Engineer: The target is archaeal translation initiation factor 1A: MLKRKVLSEEELKELVLPGEGQVLGVVVRMLGYDRLIVRCDDGKERLCRISGKLKRKVWIREGDVVLVSPWEFDSSRGDVVWRYTVNQVDWLKTNGYLKMNI

The starting minibinder is: PEIDYEALDDELSDEDKAFMSEFEDSPYWEEYLREYEENGGKYYSNELFFRYFRLFYEDYLARQ

Structure prediction before any mutation:
């Protein structure tokens, strides 16, 4: 029996989906001073920094699923702009947005 | 004039981001990470980061 979590209408409105050029990933290592390594769903590992607005709102740790905006001039780097809750990650997996085995 | 790293935001110019990338590709970054990990990955990370960034920056200025 498949186990599916249904997000409320309000949770769906707060669910940030990947936009143009953005990619989902999992945090694999913290490097201090808001630097971290993210293994992204496009197959790249990126040295990222946490967006200042996001840093003030949430705590990010290894294993979290995050949204990365790669830098235009260097796509091996990026900014982390969102962190997903467990329920949101389950929704992303179920709906085909996240291919990685997390 | 110093860079206020506590005021991080999405408005950093591409030039500023590229400069930070140069630091993060330098031997000073490797030394920062080694010391960061030796200290358990937490203590004094902002101070430690700025210490090595300042060494990088002084080296950069000496080459101008």

Analyst: All structures and binding changes here come from computational predictions, not measurements.

Engineer: With the starting design as the reference, what do the binder mutations K17T and E24I do?

Analyst: They are predicted to diminish binding sharply. In the reference, binder K17 lies against target W71 and F73 and pairs with D79, while binder E24 forms salt bridges with target R35 and R77. Both charges go at once, and the variant has no reliable pose to show what replaces them.

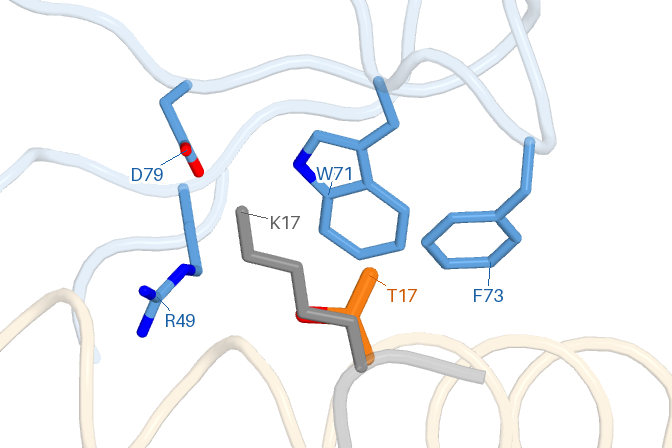
K17T overlaid on the reference pose, with the old side chain gray, the new one orange, and target R49, W71, F73 and D79 blue. Each close-up shows one of several predicted models, with close polar atoms joined by dashes; the description keeps to bonds found in a majority of the models.

Engineer: What about Y5L with S21Q?

Analyst: That variant scores below the reference. Binder Y5 rests against target Y33, and binder S21 hydrogen-bonds to target R77. Losing the ring or lengthening the polar side chain could disturb these contacts, but the new arrangement is uncertain.

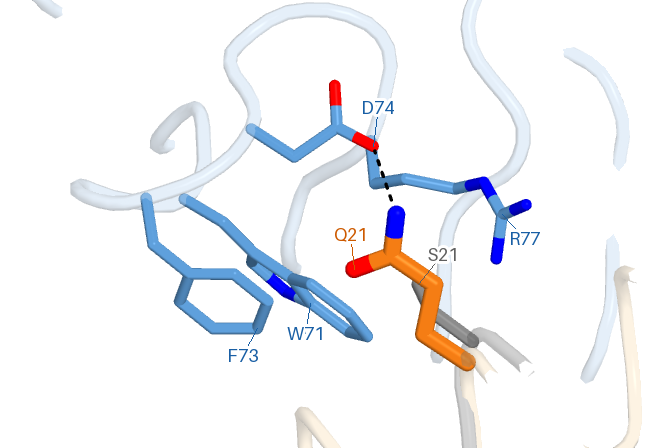
S21Q near target W71, F73, D74 and R77.

Engineer: And L8R with D10Y, in the first helix?

Analyst: Computed binding goes far down. Both original residues only graze target R49. Adding a positive charge and removing a negative one near that arginine may be unfavorable, though no dependable pose confirms it.

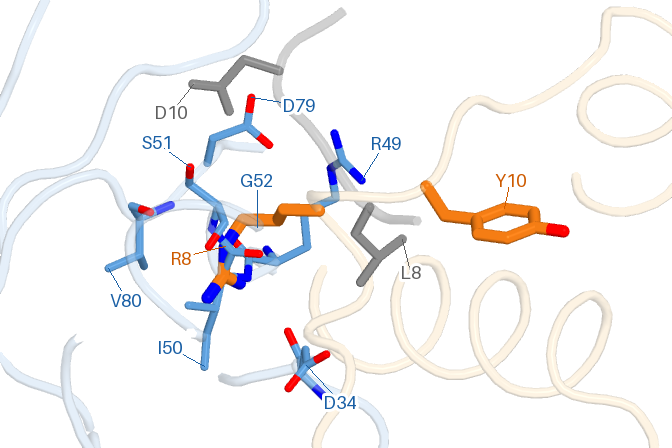
L8R and D10Y overlaid on the reference pose near target D34, R49 and D79.

Engineer: How do M20E and S21W fare in the second helix?

Analyst: The variant is predicted to bind worse. Binder M20 only brushes target R35, and tryptophan replaces the small hydroxyl that bonds to target R77. Where the new side chains settle is unclear.

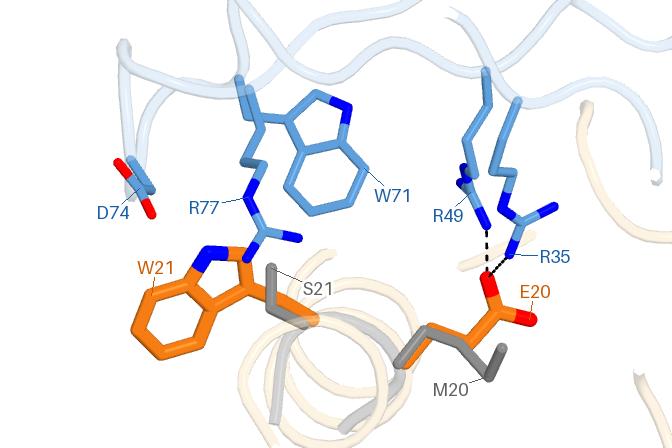
M20E and S21W near target R35, W71 and R77.

Engineer: What if D9E, S21Q, Y36M and F50L come together?

Analyst: They score far below the reference. Originally, binder D9 has a backbone hydrogen bond with target R49, binder Y36 lies over target L31 and G32, and binder F50 meets target Y33. Removing the rings may cost packing, but with simultaneous mutations and no clear pose, none can be singled out.

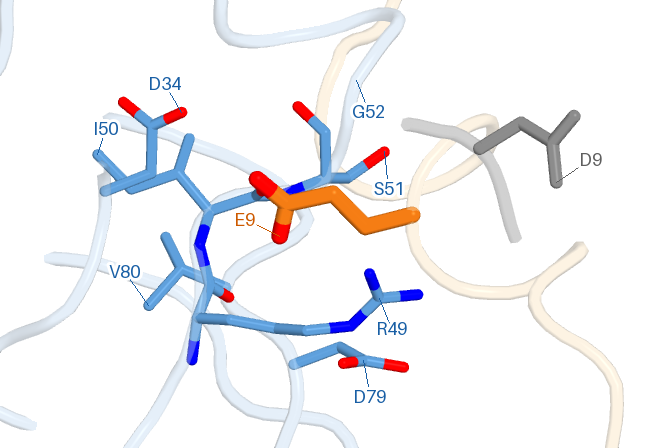
D9E overlaid on the reference pose near target D34, R49 and D79.

Engineer: What happens with S21W and Y32I?

Analyst: Predicted binding falls steeply. Binder Y32 hydrogen-bonds to the backbone of target L31, which an isoleucine side chain cannot do, and the serine that bonds to target R77 also goes. Those losses are plausible causes, although the variant's placement is unresolved.

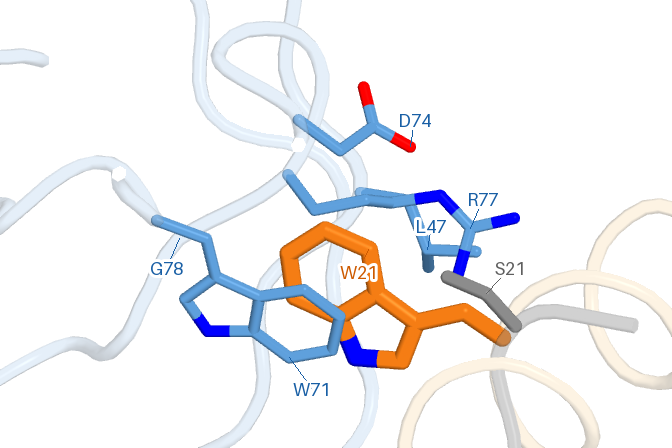
S21W overlaid on the reference pose near target W71, D74 and R77.

Engineer: How about E24Y with N46I?

Analyst: This pair is predicted to bind much worse. It removes the charge facing target R35 and R77 and alters binder N46, which sits against target Y33. Without a trustworthy pose, the two effects cannot be separated.

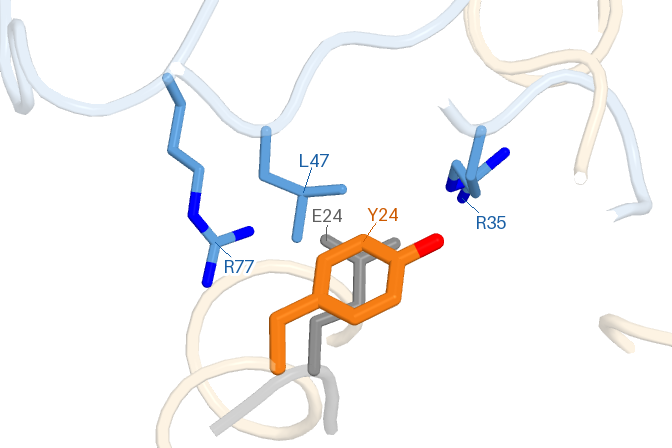
E24Y overlaid on the reference pose near target R35, L47 and R77.

Engineer: And D14M with K17E?

Analyst: Computed binding goes down. Both original residues touch target F73, and the charge reversal puts an acid where lysine pairs with target D79. Repulsion is possible, but the new contacts are unknown.

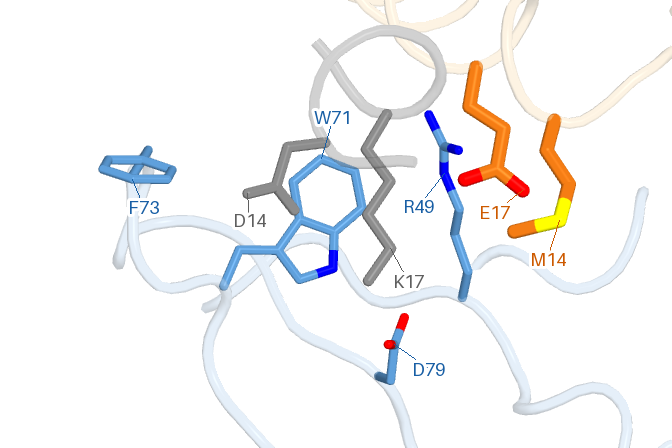
D14M and K17E near target W71, F73 and D79.

Engineer: What do A18E and E24F give?

Analyst: They score below the reference. Binder A18 contacts target F73, and phenylalanine at binder position 24 offers neither a charge nor a hydroxyl to target R35 and R77. That may matter, though the variant has no settled position.

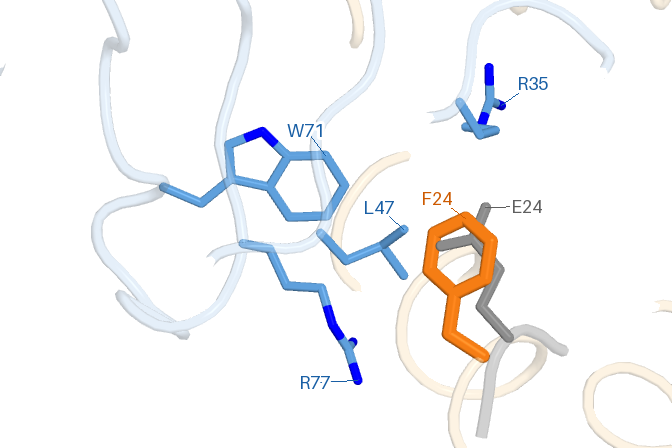
E24F near target R35, L47, W71 and R77.

Engineer: What about S21Y with Y36S?

Analyst: They are predicted to diminish binding greatly. Serine is probably too short to reproduce binder Y36's packing and its hydrogen bond to the backbone of target G32. The partner of target R77 changes too, and the resulting geometry is uncertain.

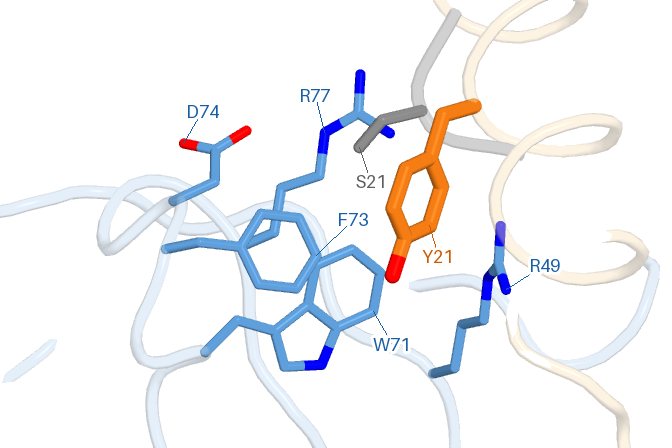
S21Y near target W71, F73 and R77.

Engineer: How do D9E and S13W fare?

Analyst: They are predicted to boost binding, and this variant becomes the reference. Binder E9 trades the backbone hydrogen bond for salt bridges with target R35 and R49, plausibly through its longer reach. Where binder S13 has no steady contact, W13 lies against target R35, R49, W71 and D79 and hydrogen-bonds to D79. An indole suits such a site, offering a broad face and a donor for the acid.

Binder D10 also gains a salt bridge with target R49, while binder D14 leaves target F73. The gain belongs to the mutations as a pair.

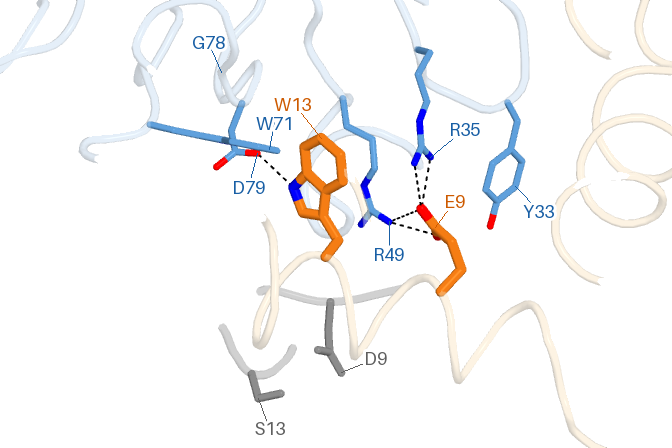
D9E and S13W near target R35, R49, W71 and D79, with the old binder overlaid on the new pose.

Engineer: From there, what do E9W, E37Y, S45Y and F49V do?

Analyst: Computed binding drops a long way. The variant loses the acids that pair with target R35, R49 and R29, plus the binder F49 ring against target Y33 and R35. Binder S45 has no stable contact to lose. No reliable pose shows which change matters most.

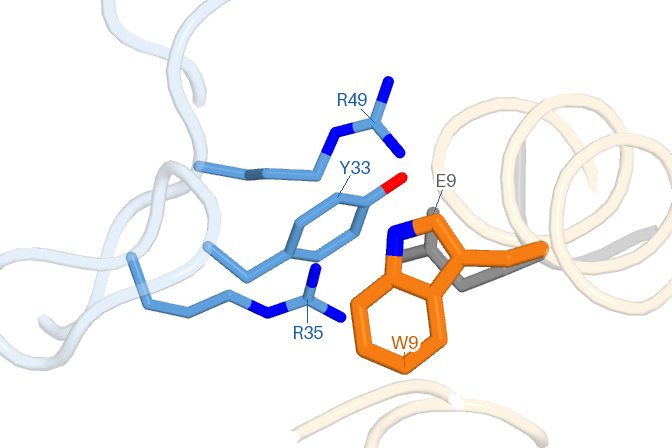
E9W overlaid on the reference pose near target Y33, R35 and R49.

Engineer: And E9W with M20E?

Analyst: That scores far below the reference. Binder M20 barely reaches target R35, so losing the salt bridges of binder E9 is the more obvious suspect, but the new contacts cannot be assigned.

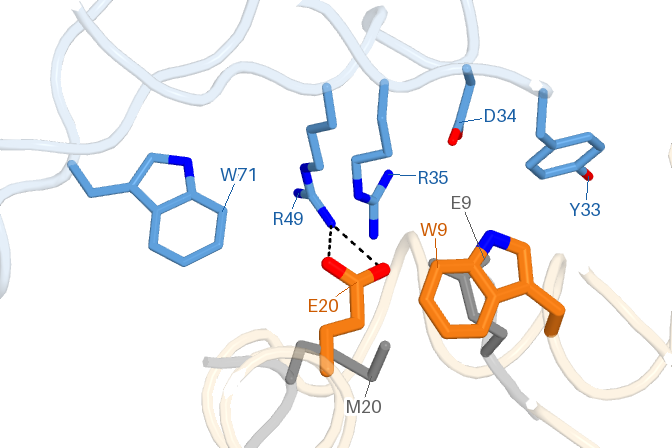
E9W and M20E near target Y33, R35, R49 and W71.

Engineer: What about A18E, E24Y, S45A and L61R?

Analyst: The variant is predicted to bind better, and all four mutations pass into the reference. Binder Y24 gives up glutamate's salt bridges but hydrogen-bonds to target R35 and fits against L47, W71 and R77. Binder E18 keeps the contact with target F73, binder A45 newly touches target G32, and binder position 61 still makes no steady contact. Elsewhere, binder S21 reaches target F73 and binder W13 loses target R35.

Tyrosine's ring and hydroxyl seem suited to this partly greasy, partly charged patch. Yet E24Y scores poorly alongside N46I, so the accompanying residues evidently matter.

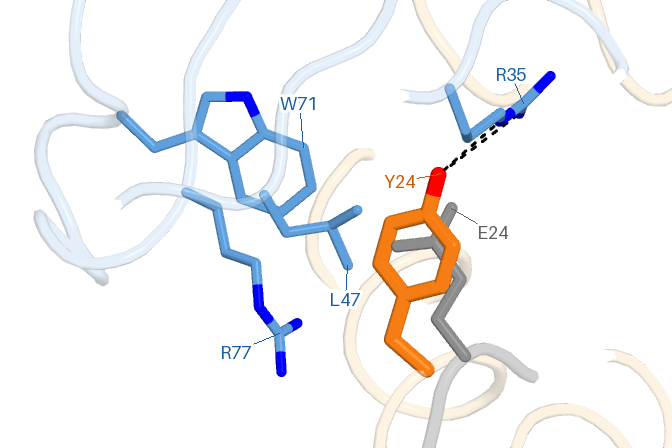
E24Y near target R35, L47, W71 and R77.

Engineer: What happens with E9Y and A45D?

Analyst: Predicted binding goes down sharply. Tyrosine cannot form salt bridges with target R35 and R49, and aspartate brings a charge to where alanine meets target G32. Either could hurt, and the pose is too uncertain to tell.

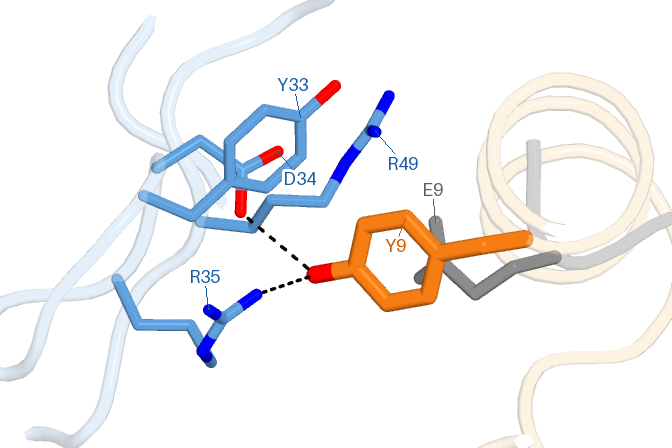
E9Y near target Y33, R35 and R49.

Engineer: How about K17P with M20F?

Analyst: Computed binding is essentially unchanged, so the reference stays. Binder P17 keeps target F73 but loses W71 and the D79 salt bridge, while binder F20, like methionine, only skims target R35 and W71. Binder S21, Y24 and A45 lose their contacts with target F73, W71 and G32, respectively. The contacts do not explain why these losses are tolerated.

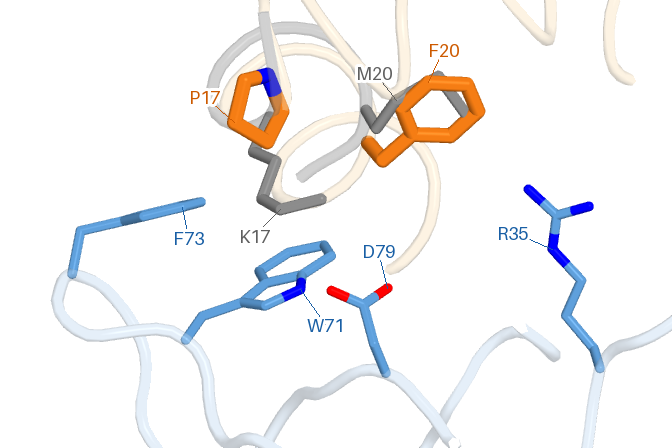
K17P and M20F near target R35, W71, F73 and D79.

Engineer: And E6Y with E9D?

Analyst: The pair scores below the reference. Binder Y6 turns a glancing contact with target Y33 into packing and hydrogen-bonds to target K55. However, binder D9 holds target R35 without R49, and binder A45 leaves target G32. The shorter acid may be less able to span both arginines.

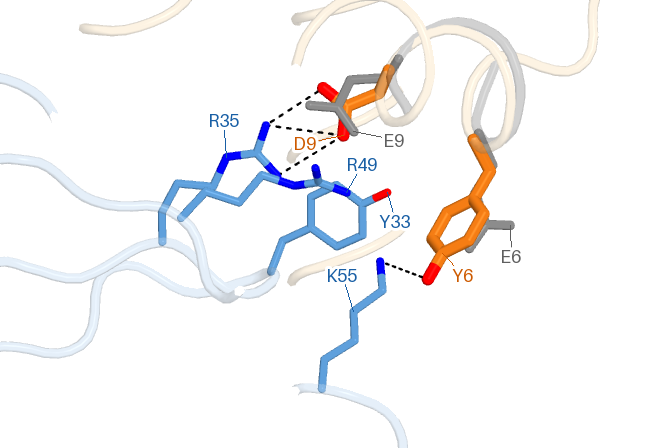
E6Y and E9D near target Y33, R35, R49 and K55.

Engineer: What do E11R and M20F give?

Analyst: They are predicted to boost binding strongly, making this the new reference. Binder position 11 has no steady target contact before or after, and position 20 still only grazes target R35 and W71. Binder E9 gains packing against target Y33, while binder A45 loses target G32. These small shifts do not account for so large a gain, and neither mutation appears alone.

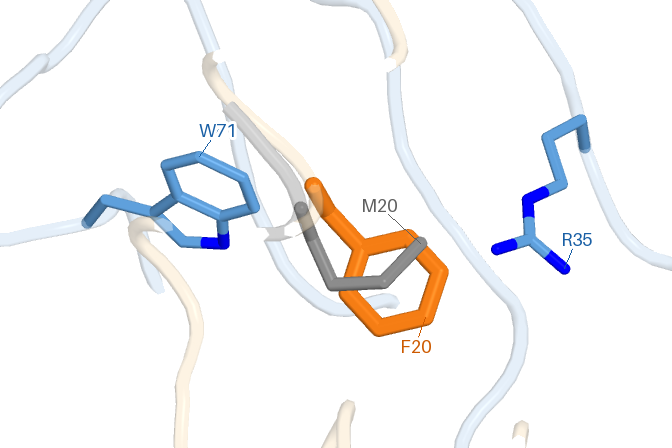
M20F near target R35 and W71.

Engineer: How do Y32M and E37Y fare in the third helix?

Analyst: The variant is predicted to bind far worse. Binder M32 loses the hydrogen bond to the backbone of target L31, and binder Y37 leans on target R29 without a salt bridge. Binder W29 also loses target R35, and binder Y36 loses its packing and hydrogen bond with target G32, suggesting that this helix loosens more widely.

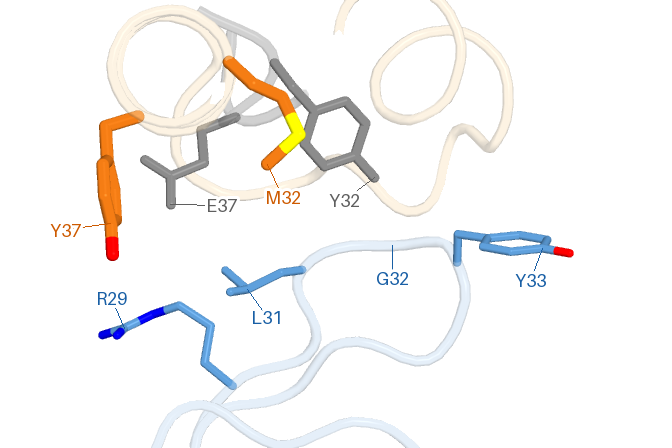
Y32M and E37Y near target R29, L31, G32 and Y33.

Engineer: Which design comes out best overall?

Analyst: The one carrying D9E, E11R, S13W, A18E, M20F, E24Y, S45A and L61R. It scores far above the start and has a confidently predicted interface: PEIDYEALEDRLWDEDKEFFSEFYDSPYWEEYLREYEENGGKYYANELFFRYFRLFYEDYRARQ

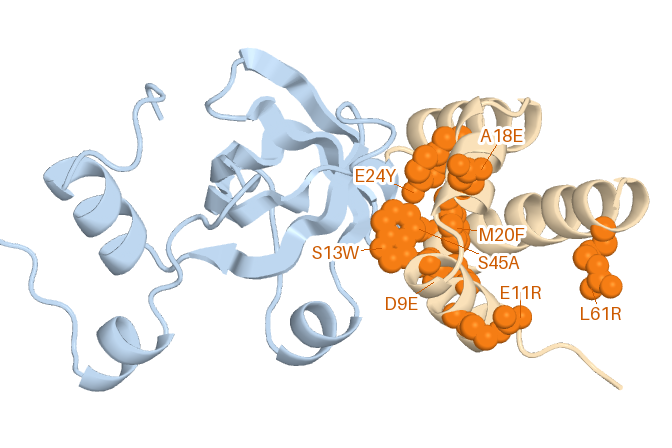
The final complex, with the target pale blue, the binder pale orange and the side chains that differ from the start as orange spheres.

Engineer: What does this target want from a binder?

Analyst: The predictions favor acids facing the target's basic residues: binder E9 for target R35 and R49, binder D10 for target R49 and K55, binder D25 for target R77, and binder E37 for target R29. They also favor aromatics that both pack and hydrogen-bond, with binder W13 at target W71 and D79, and binder Y24 among target R35, L47, W71 and R77.

Binder Y32 and Y36 bond to the backbone of target L31 and G32, while binder N46, F49 and F50 surround target Y33. Binder K17, E18 and S21 cover target F73, though K17P is tolerated alongside M20F.

The predictions disfavor variants that put an aromatic at binder position 9, enlarge binder S21, or strip the rings from binder positions 32, 36, 49 or 50. Because the mutations always come in groups, these preferences are inferences from combinations.